# Antibody variants against a Pseudomonas immunity protein

Target, the immunity protein from Pseudomonas (possibly one domain of it): MSYLESVIINEPIADVLTAFIPRVPYQTIDYLYVQFKFEVIANGELIEVYKQLFKDGVFVKNEKGQPMKGPNWSVPDFVTLNKYRADTLDTPSNPV

Starting antibody Fv, with heavy (H:) and light (L:) chains each numbered sequentially: VH: EVQLVQSGPELKKPGASVKVSCKASGYTYTHYLFNWVRQAPGQGLEWMGWITSVEDDTTYADDFKGRFVFSLDTSVSTAYLQISSLKAEDTAVYYCERLGKPSNWGQGTLVTVSS VL: DIQVTQSPSSLSASVGDRVTITCITSTDPLSIFNWYQQKPGKVPKLLISGASRLQPGVPSRFSGSGSGTDFTLTISSLQPEDVATYYCLQLYLDLLTFGQGTKVEIK

Predicted complex (target, then binder):
Amino acid sequence: MSYLESVIINEPIADVLTAFIPRVPYQTIDYLYVQFKFEVIANGELIEVYKQLFKDGVFVKNEKGQPMKGPNWSVPDFVTLNKYRADTLDTPSNPV
Amino acid sequence: EVQLVQSGPELKKPGASVKVSCKASGYTYTHYLFNWVRQAPGQGLEWMGWITSVEDDTTYADDFKGRFVFSLDTSVSTAYLQISSLKAEDTAVYYCERLGKPSNWGQGTLVTVSS
Amino acid sequence: DIQVTQSPSSLSASVGDRVTITCITSTDPLSIFNWYQQKPGKVPKLLISGASRLQPGVPSRFSGSGSGTDFTLTISSLQPEDVATYYCLQLYLDLLTFGQGTKVEIK
């Protein structure tokens, strides 16, 4: 299971958006949810959480209308805890 | 269930313009996201780019920057592809697509450009 | 920038043969790979997402594998209804790139 797939499946939508926007654009995250957790798209959850993150000051928009980190932005726990790094996502292949 | 229905085939002369439509039904979301894919006769699939209503954001693949313009009319749930200054090499089937469950492709629109 | 090389461009095999199609990318482990089937005169159909996730209704003889730069679609026992052109698709950031396609025929 890839890093992106594991994050999409296991982490709250808000944390996914907070960790990846703006480097990974919204439409890419939408596409990942369609593939790995379709109910998030089918239920309209992704867009509603995205809107809420702007209301919460996690994101703000620049002069061009593009998202950027807001005053209440903070790094999500799964990033600070190194939850999905290569040593936690790799299948062990050590010979016994 | 999402269904994508595209406008009918077009026969055009070089230098003309064409506008292909892709109407979505079954959308219950507050946003739209569509891919456009080209397939010239006997050739493979080419990703042209995508458009979303969320950021008023459009991405074009490098070969499609210029004469190709995507747009959305969310009031009628319709995506559009406009091609200006048509060339013979623009002859192809043009698909709109929304990845989903199941994956949803429009039926394709054949655009033929000949003198 | 991103190049996806799909091989072979065509193949001809007998019913029951094991068929393997490969896509090689020049990039980045953060890519996602999908596989599509297009039967003659039909729209493309998604077979496999995320390199190995088989889509509902797709026969179990289809499988996908790979990571990093090398990705493979396998048909374990080719059937007559599998005559089609197969495409890989790479997603990286905001860009999608199709492989050139592999036309599969029965001998």
């Amino acid at each position: 299971m890839s890093y992106l797939e594991s994050v999409i499946i296991n982490e709250p939508i808000a944390d996914v958006l907070t960790a990846f926007i703006p480097r990974v654009p919204y439409q890419t995250i939408d596409y990942l949810y369609v593939q790995f957790k379709f109910e998030v798209i089918a239920n309209g959850e992704l867009i509603e959480v995205y809107k809420q993150l702007f209301k919460d000051g996690v994101f703000v928009k620049n002069e061009k209308g593009q998202p950027m980190k807001g005053p209440n932005w903070s790094v999500p726990d799964f990033v600070t805890l190194n939850k999905y790094r290569a040593d936690t996502l790799d299948t062990p292949s050590n010979p016994v | 269930e999402v269904q994508l229905v595209q406008s009918g085939p077009e026969l055009k002369k070089p230098g003309a313009s064409v506008k292909v439509s892709c109407k979505a039904s079954g959308y219950t979301y507050t946003h739209y996201l569509f891919n456009w894919v080209r397939q010239a006769p006997g050739q493979g699939l080419e990703w042209m780019g995508w458009i979303t209503s969320v950021e008023d954001d459009t991405t074009y693949a490098d070969d499609f920057k210029g004469r190709f313009v995507f747009s959305l009319d969310t009031s009628v749930s319709t995506a559009y592809l406009q091609i200006s200054s048509l060339k013979a090499e623009d002859t192809a089937v043009y698909y709109c697509e929304r990845l989903g469950k199941p994956s949803n492709w429009g039926q394709g629109t054949l655009v033929t450009v000949s003198s | 920038d991103i190049q996806v090389t799909q091989s072979p461009s065509s193949l001809s095999a007998s019913v029951g043969d094991r068929v393997t199609i490969t896509c090689i990318t020049s990039t980045d482990p953060l890519s996602i790979f999908n596989w599509y089937q297009q039967k003659p005169g039909k729209v493309p159909k998604l077979l496999i997402s995320g390199a190995s996730r088989l889509q509902p209704g797709v026969p179990s003889r289809f499988s996908g594998s790979g990571s990093g730069t090398d990705f493979t679609l396998t048909i374990s026992s080719l059937q007559p209804e599998d005559v089609a052109t197969y495409y890989c698709l790479q997603l990286y950031l905001d860009l999608l790139t199709f492989g050139q396609g592999t036309k599969v025929e029965i001998k």

Structures and binding effects alike come from computer modelling, not from measurement.

## H:L99K

Q: What does swapping leucine for lysine in CDR-H3 do?

A: This candidate is predicted to bind worse, so the start remains the working design. Like leucine, lysine lies against the target's Y31 and V34 (target residues carry no prefix), while H:R98 loses its salt bridge to D30. A charged side chain may be a poor match for this hydrophobic patch.

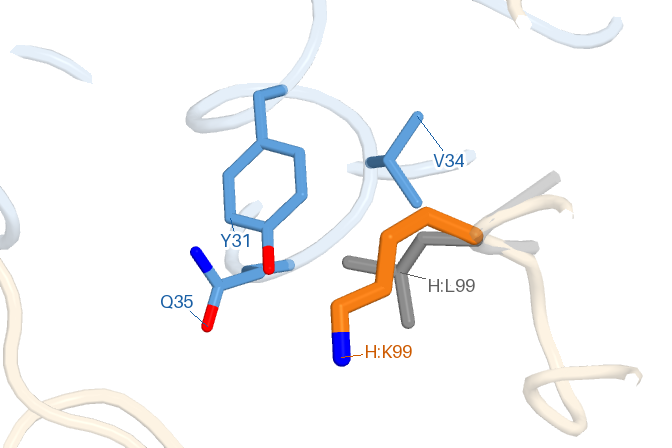
H:L99K near Y31, V34 and Q35, with the old side chain gray, the new one orange and target residues blue. Each close-up shows one of several predicted models, with close polar atoms joined by dashes; the discussion ignores those that don't recur across predictions.

## L:Y92H

Q: How does histidine compare with tyrosine in CDR-L3?

A: The swap is predicted to be harmless, but offers no advantage and is not kept. Neither ring touches the target consistently. New contacts elsewhere, H:T30 with G44 and H:H31 with I41, bring no evident gain.

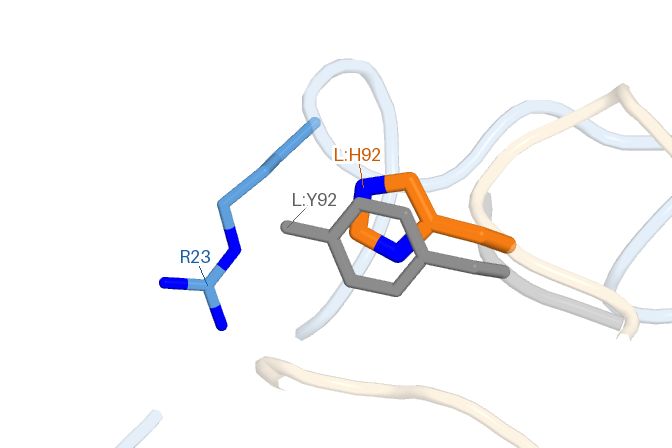
L:Y92H shown with the target's R23.

## L:L96I

Q: What happens when this CDR-L3 leucine becomes isoleucine?

A: Predicted binding is about the same, and leucine stays. Isoleucine rests against Y31, which leucine only grazes, but the closer contact apparently adds little.

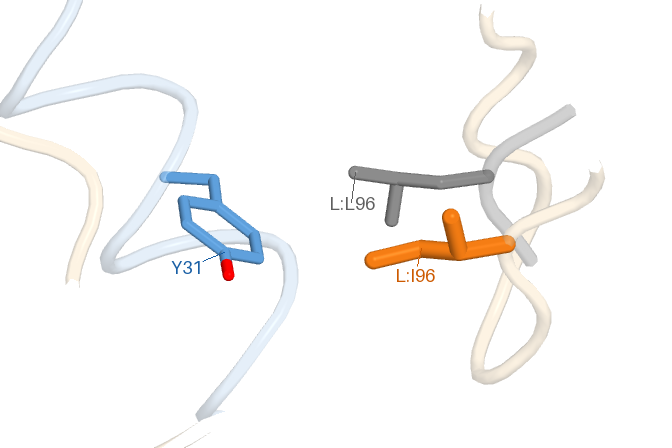
L:L96I beside the target's Y31.

## H:L99I

Q: What about the same swap in CDR-H3?

A: The modelled interaction gets stronger, and this becomes the working design. Isoleucine keeps leucine's contacts with Y31 and V34, and H:H31 picks up I41. Branching closer to the backbone may fit this helical surface better. The H:R98 salt bridge to D30 disappears here too, so its loss alone is unlikely to explain the lysine result.

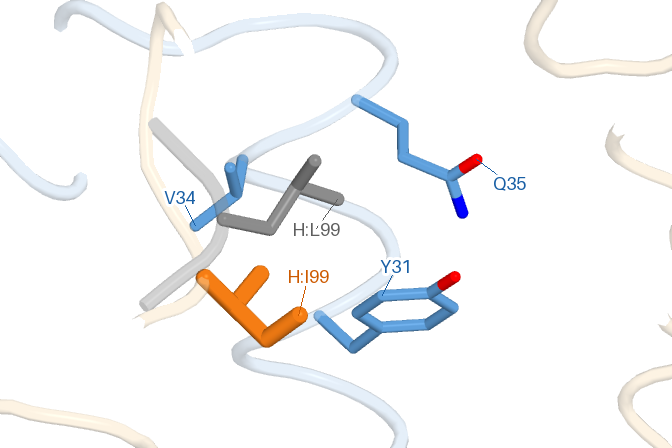
H:L99I with the target's Y31, V34 and Q35.

## L:P29A

Q: How does CDR-L1 respond to alanine in place of proline?

A: The predicted effect is neutral, so proline remains. It touches T88, whereas alanine finds no lasting partner. Neither that contact nor proline's rigidity seems to contribute much.

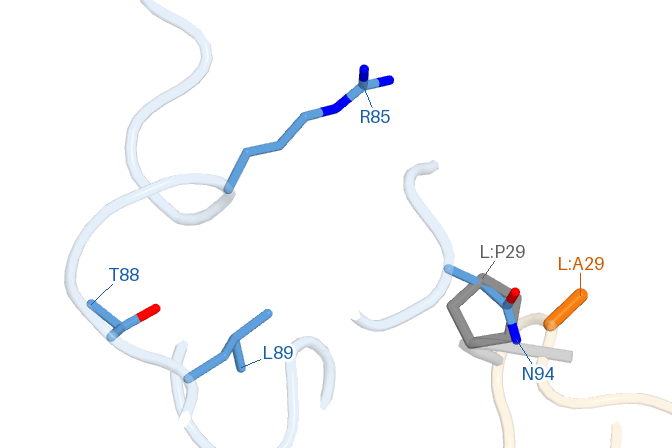
L:P29A with the target's R85, T88, L89 and N94.

## H:G100D

Q: What follows from replacing a CDR-H3 glycine with aspartate?

A: This candidate is predicted to bind better and is carried forward. Both residues only brush V34 and F38, so the benefit is probably indirect. The neighboring H:K101 gains a hydrogen bond to the Q35 backbone, and L:L30 and L:L93 reach R23, although H:T52 leaves Q27. Replacing a flexible glycine may steady the loop in a useful shape.

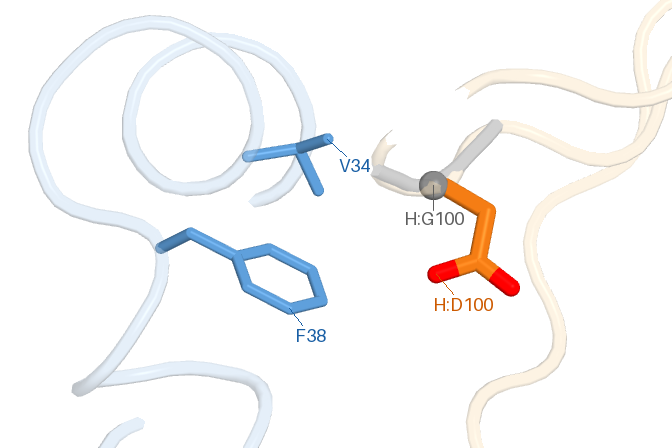
H:G100D near the target's V34 and F38.

## L:R53L

Q: What does exchanging arginine for leucine in CDR-L2 do?

A: The modelled interaction is essentially unchanged, and arginine is retained. Leucine gives up the contact and salt bridge with E5 but still meets F36. The charge pair appears dispensable, perhaps because water competes for both partners.

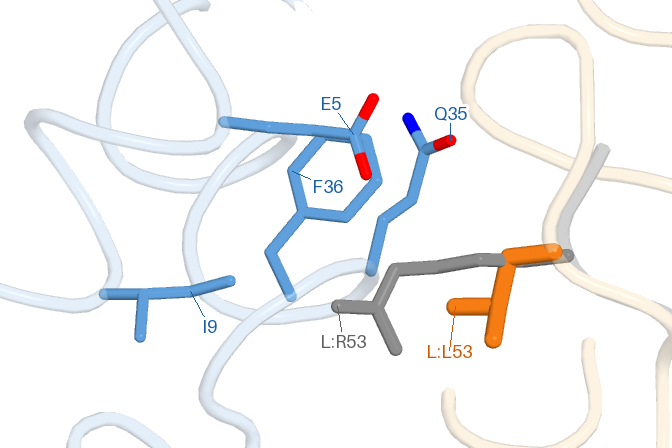
L:R53L with the target's E5, I9, Q35 and F36.

## H:E55W

Q: How does tryptophan fare in place of this CDR-H2 glutamate?

A: It is predicted to bind far worse and is discarded. In the working design, glutamate forms a salt bridge with K61. Tryptophan lies against Y26, Y50 and K61 but cannot pair with the charge, and H:H31 loses a contact with D30. Touching more residues apparently fails to compensate for placing a bulky, neutral ring at this site.

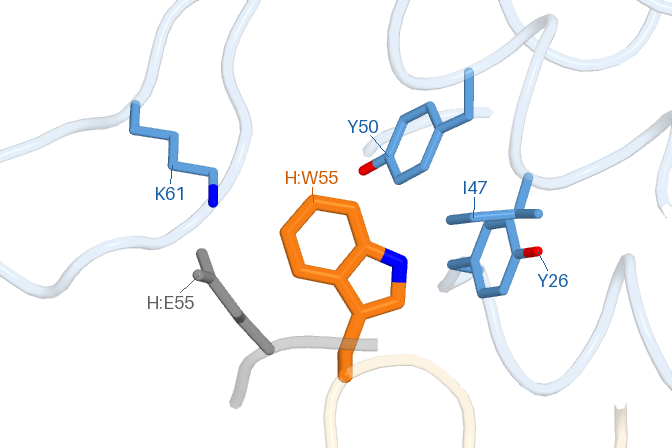
H:E55W among the target's Y26, I47, Y50 and K61.

## H:I99L

Q: What if leucine returns to CDR-H3, now beside H:D100?

A: The modelled interaction gets much weaker, so isoleucine stays. Leucine touches Y31 and V34 as isoleucine does, and adds Q35. Elsewhere, H:Y29 gains A42, H:T52 gains Q27 and H:E55 gains Y50, while H:H31 loses a contact with D30 and L:L30 leaves R23.

These contacts do not explain so large a drop. Still, isoleucine is favored over leucine in both backgrounds, suggesting that shape matters beyond hydrophobicity.

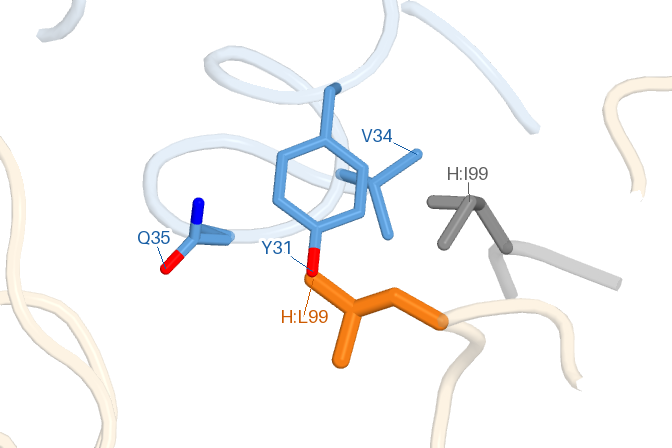
H:I99L with the target's Y31, V34 and Q35.

## L:N34T

Q: What is the effect of threonine replacing asparagine in CDR-L1?

A: Predicted binding holds about level, and the swap is not adopted. Asparagine hydrogen-bonds to Y31, which threonine scarcely reaches. H:T52 regains Q27, while L:L30 loses R23 and the framework residue L:S49 loses Q35. The hydrogen bond does not look essential when another small polar residue fills the position.

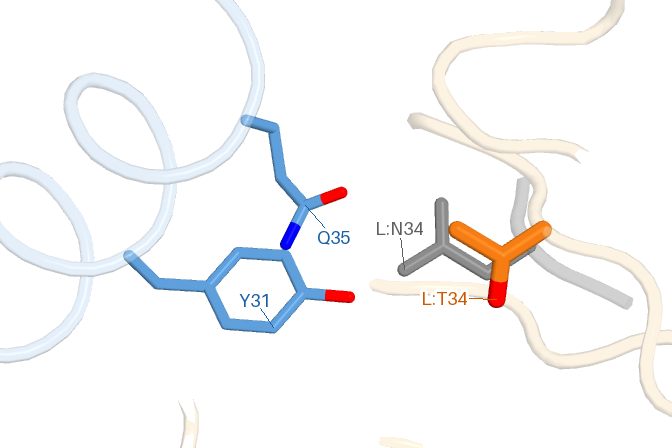
L:N34T with the target's Y31 and Q35.

## L:L89I

Q: And leucine to isoleucine at the start of CDR-L3?

A: This is predicted to be harmless, with no gain, so the working design stands. Leucine's marginal contact with Y31 disappears. H:T52 gains Q27 and L:L30 gains F20, while H:T59 loses its hydrogen bond to Q27 and L:S49 leaves Q35. Position L:89 seems to contribute little directly.

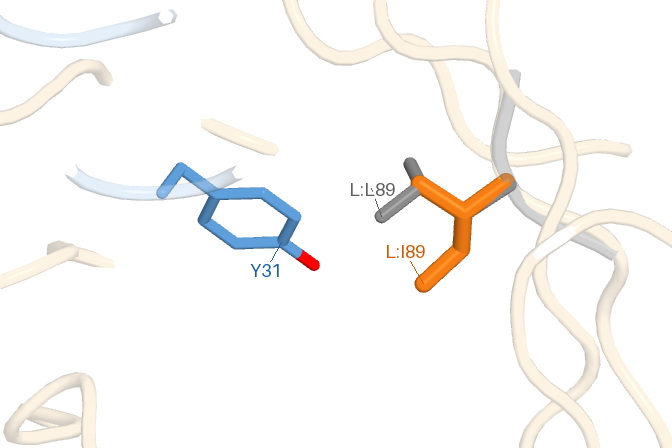
L:L89I near the target's Y31.

## L:N34I

Q: How does isoleucine compare with the CDR-L1 asparagine?

A: The predicted effect is strongly negative, and asparagine is kept. A nonpolar contact with Y31 replaces the hydrogen bond. H:Y29 gains A42, but the H:H31 contact with D30 and the L:L30 contact with R23 are lost.

Threonine also lacks the hydrogen bond and is tolerated, so that loss is an insufficient explanation. More likely, the larger, wholly nonpolar side chain suits this spot near Y31 and Q35 poorly.

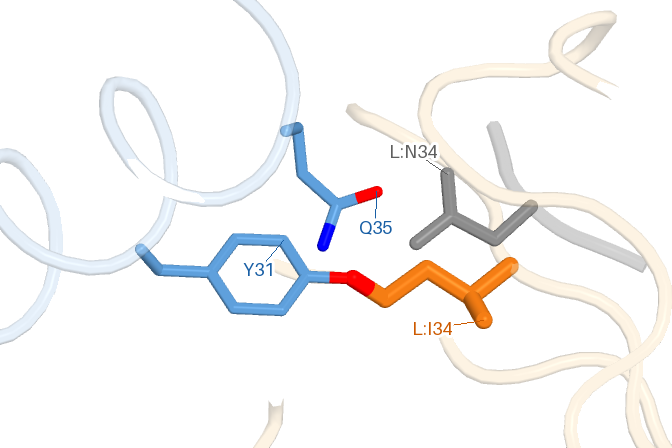
L:N34I with the target's Y31 and Q35.

## L:I32F

Q: What happens when a CDR-L1 isoleucine becomes phenylalanine?

A: The candidate is predicted to bind worse and is set aside. Isoleucine nestles against the hydrophobic L4, L32 and F36. Phenylalanine keeps F36 but trades the two leucines for Y31 and Q35. L:R53 also loses F36, L:S49 loses Q35 and L:L30 loses R23. The ring may be too large for the space, displacing its neighbors.

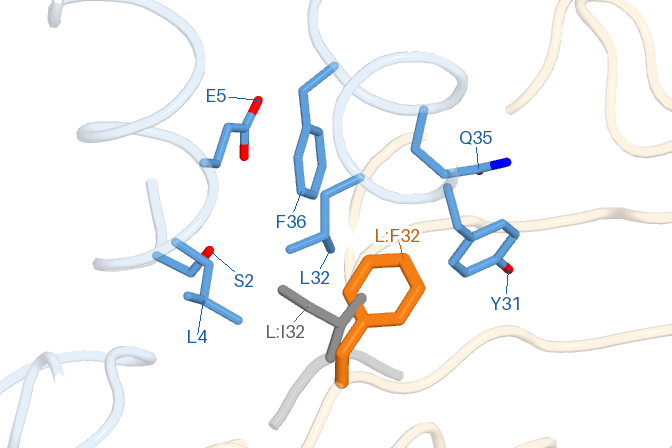
L:I32F with the target's S2, L4, E5, Y31, L32, Q35 and F36.

## L:P29D

Q: What does aspartate do in place of the CDR-L1 proline?

A: It is predicted to be helpful and joins the working design. Proline, which at this stage touches D90, gives way to a side chain that contacts Y3, forms a salt bridge with R85 and hydrogen-bonds to N94. R23 switches from contacts with L:L30 and L:L93 to a salt bridge with L:D28. Since alanine made no difference earlier, the gain probably comes from the acidic group rather than from removing proline.

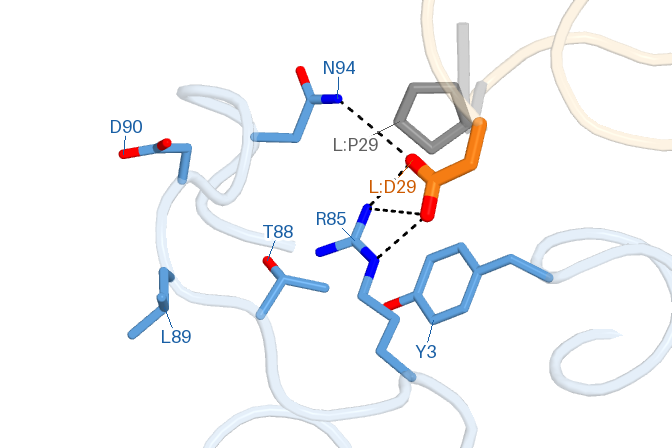
L:P29D with the target's Y3, R85, T88, L89, D90 and N94.

## H:E55D and L:L93I

Q: What results from aspartate in CDR-H2 together with isoleucine in CDR-L3?

A: The pair is predicted to bind better, and both swaps are kept. H:E55 has no persistent partner in the preceding design, whereas the shorter H:D55 hydrogen-bonds to Y50 and forms a salt bridge with K61. Its neighbor H:V54 also gains Y50.

L:I93 preserves the backbone hydrogen bond to T28 and adds contacts with R23 and V24, although L:D28 loses its salt bridge to R23. Either swap could help, but neither is tested alone, so the credit cannot be divided.

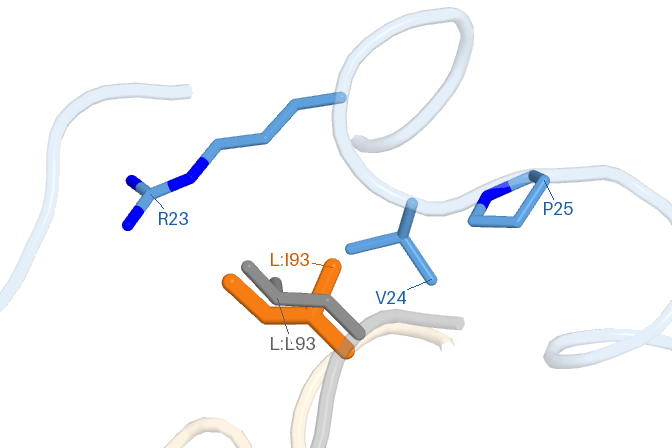
L:L93I with the target's R23, V24 and P25.

## H:I99R

Q: How does arginine fare in place of the CDR-H3 isoleucine?

A: The modelled interaction gets weaker, so isoleucine remains. Arginine touches Y31 but not V34. H:H31 loses contacts with D30 and I41, and H:L33 loses Y31. As with lysine, a long, charged side chain seems ill suited to this patch, even with the acidic D30 nearby.

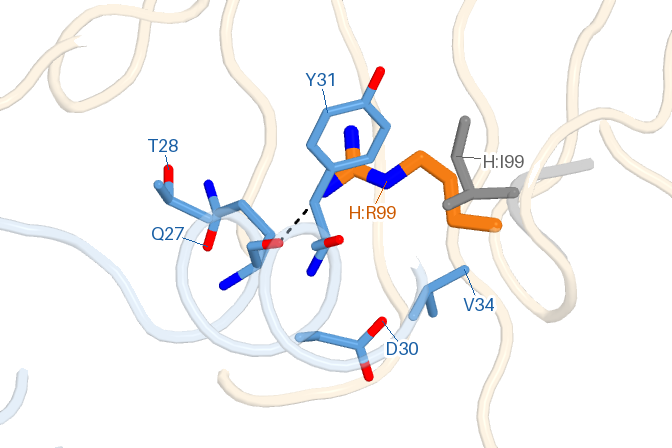
H:I99R with the target's Q27, T28, D30, Y31 and V34.

## The resulting design

The best design carries H:E55D, H:L99I, H:G100D, L:P29D and L:L93I. It is predicted to bind far better than the start, and its interface is modelled with confidence.

Final sequence: VH: EVQLVQSGPELKKPGASVKVSCKASGYTYTHYLFNWVRQAPGQGLEWMGWITSVDDDTTYADDFKGRFVFSLDTSVSTAYLQISSLKAEDTAVYYCERIDKPSNWGQGTLVTVSS VL: DIQVTQSPSSLSASVGDRVTITCITSTDDLSIFNWYQQKPGKVPKLLISGASRLQPGVPSRFSGSGSGTDFTLTISSLQPEDVATYYCLQLYIDLLTFGQGTKVEIK

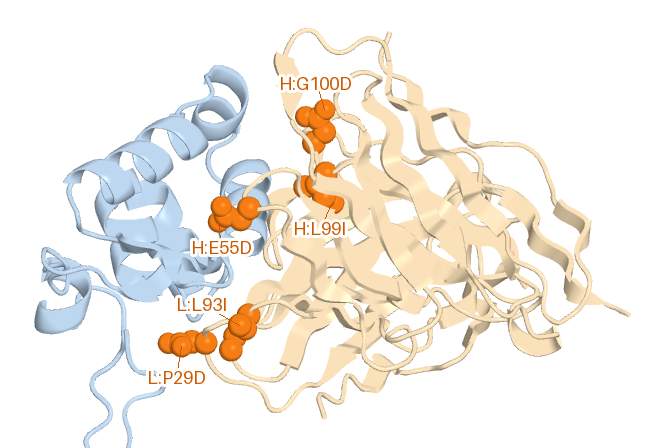
The whole final complex, with the target pale blue, the binder pale orange and side chains that differ from the start as orange spheres.

## What this target wants from a binder

The modelled interface centers on the target's helical stretch from Y26 to F38. H:L33, H:W50, H:I99 and L:L91 surround Y31 with hydrophobic side chains, while H:H31 hydrogen-bonds to D30 and H:T59 to Q27. H:V54 covers Y26, I47 and Y50, and H:Y29 and H:K101 meet F38. Of these positions, only H:99 is tested by swaps.

The predictions favor isoleucine at H:99, against Y31 and V34, and at L:32, against L4, L32 and F36. They favor a small polar residue at L:34, where asparagine hydrogen-bonds to Y31 and Q35 in the final design. Aspartate is preferred at L:29, facing R85, and at H:100, where it probably acts through the loop. Aspartate at H:55, facing Y50 and K61, and isoleucine at L:93, beside R23 and V24, are supported as a pair.

The swaps tried at L:53, L:89, L:92 and L:96 make little predicted difference. The predictions argue against leucine, lysine or arginine at H:99, bulky rings at H:55 or L:32, and isoleucine at L:34. Overall, they favor closely fitting hydrophobic side chains in the center and short acidic ones facing the target's R85 and K61.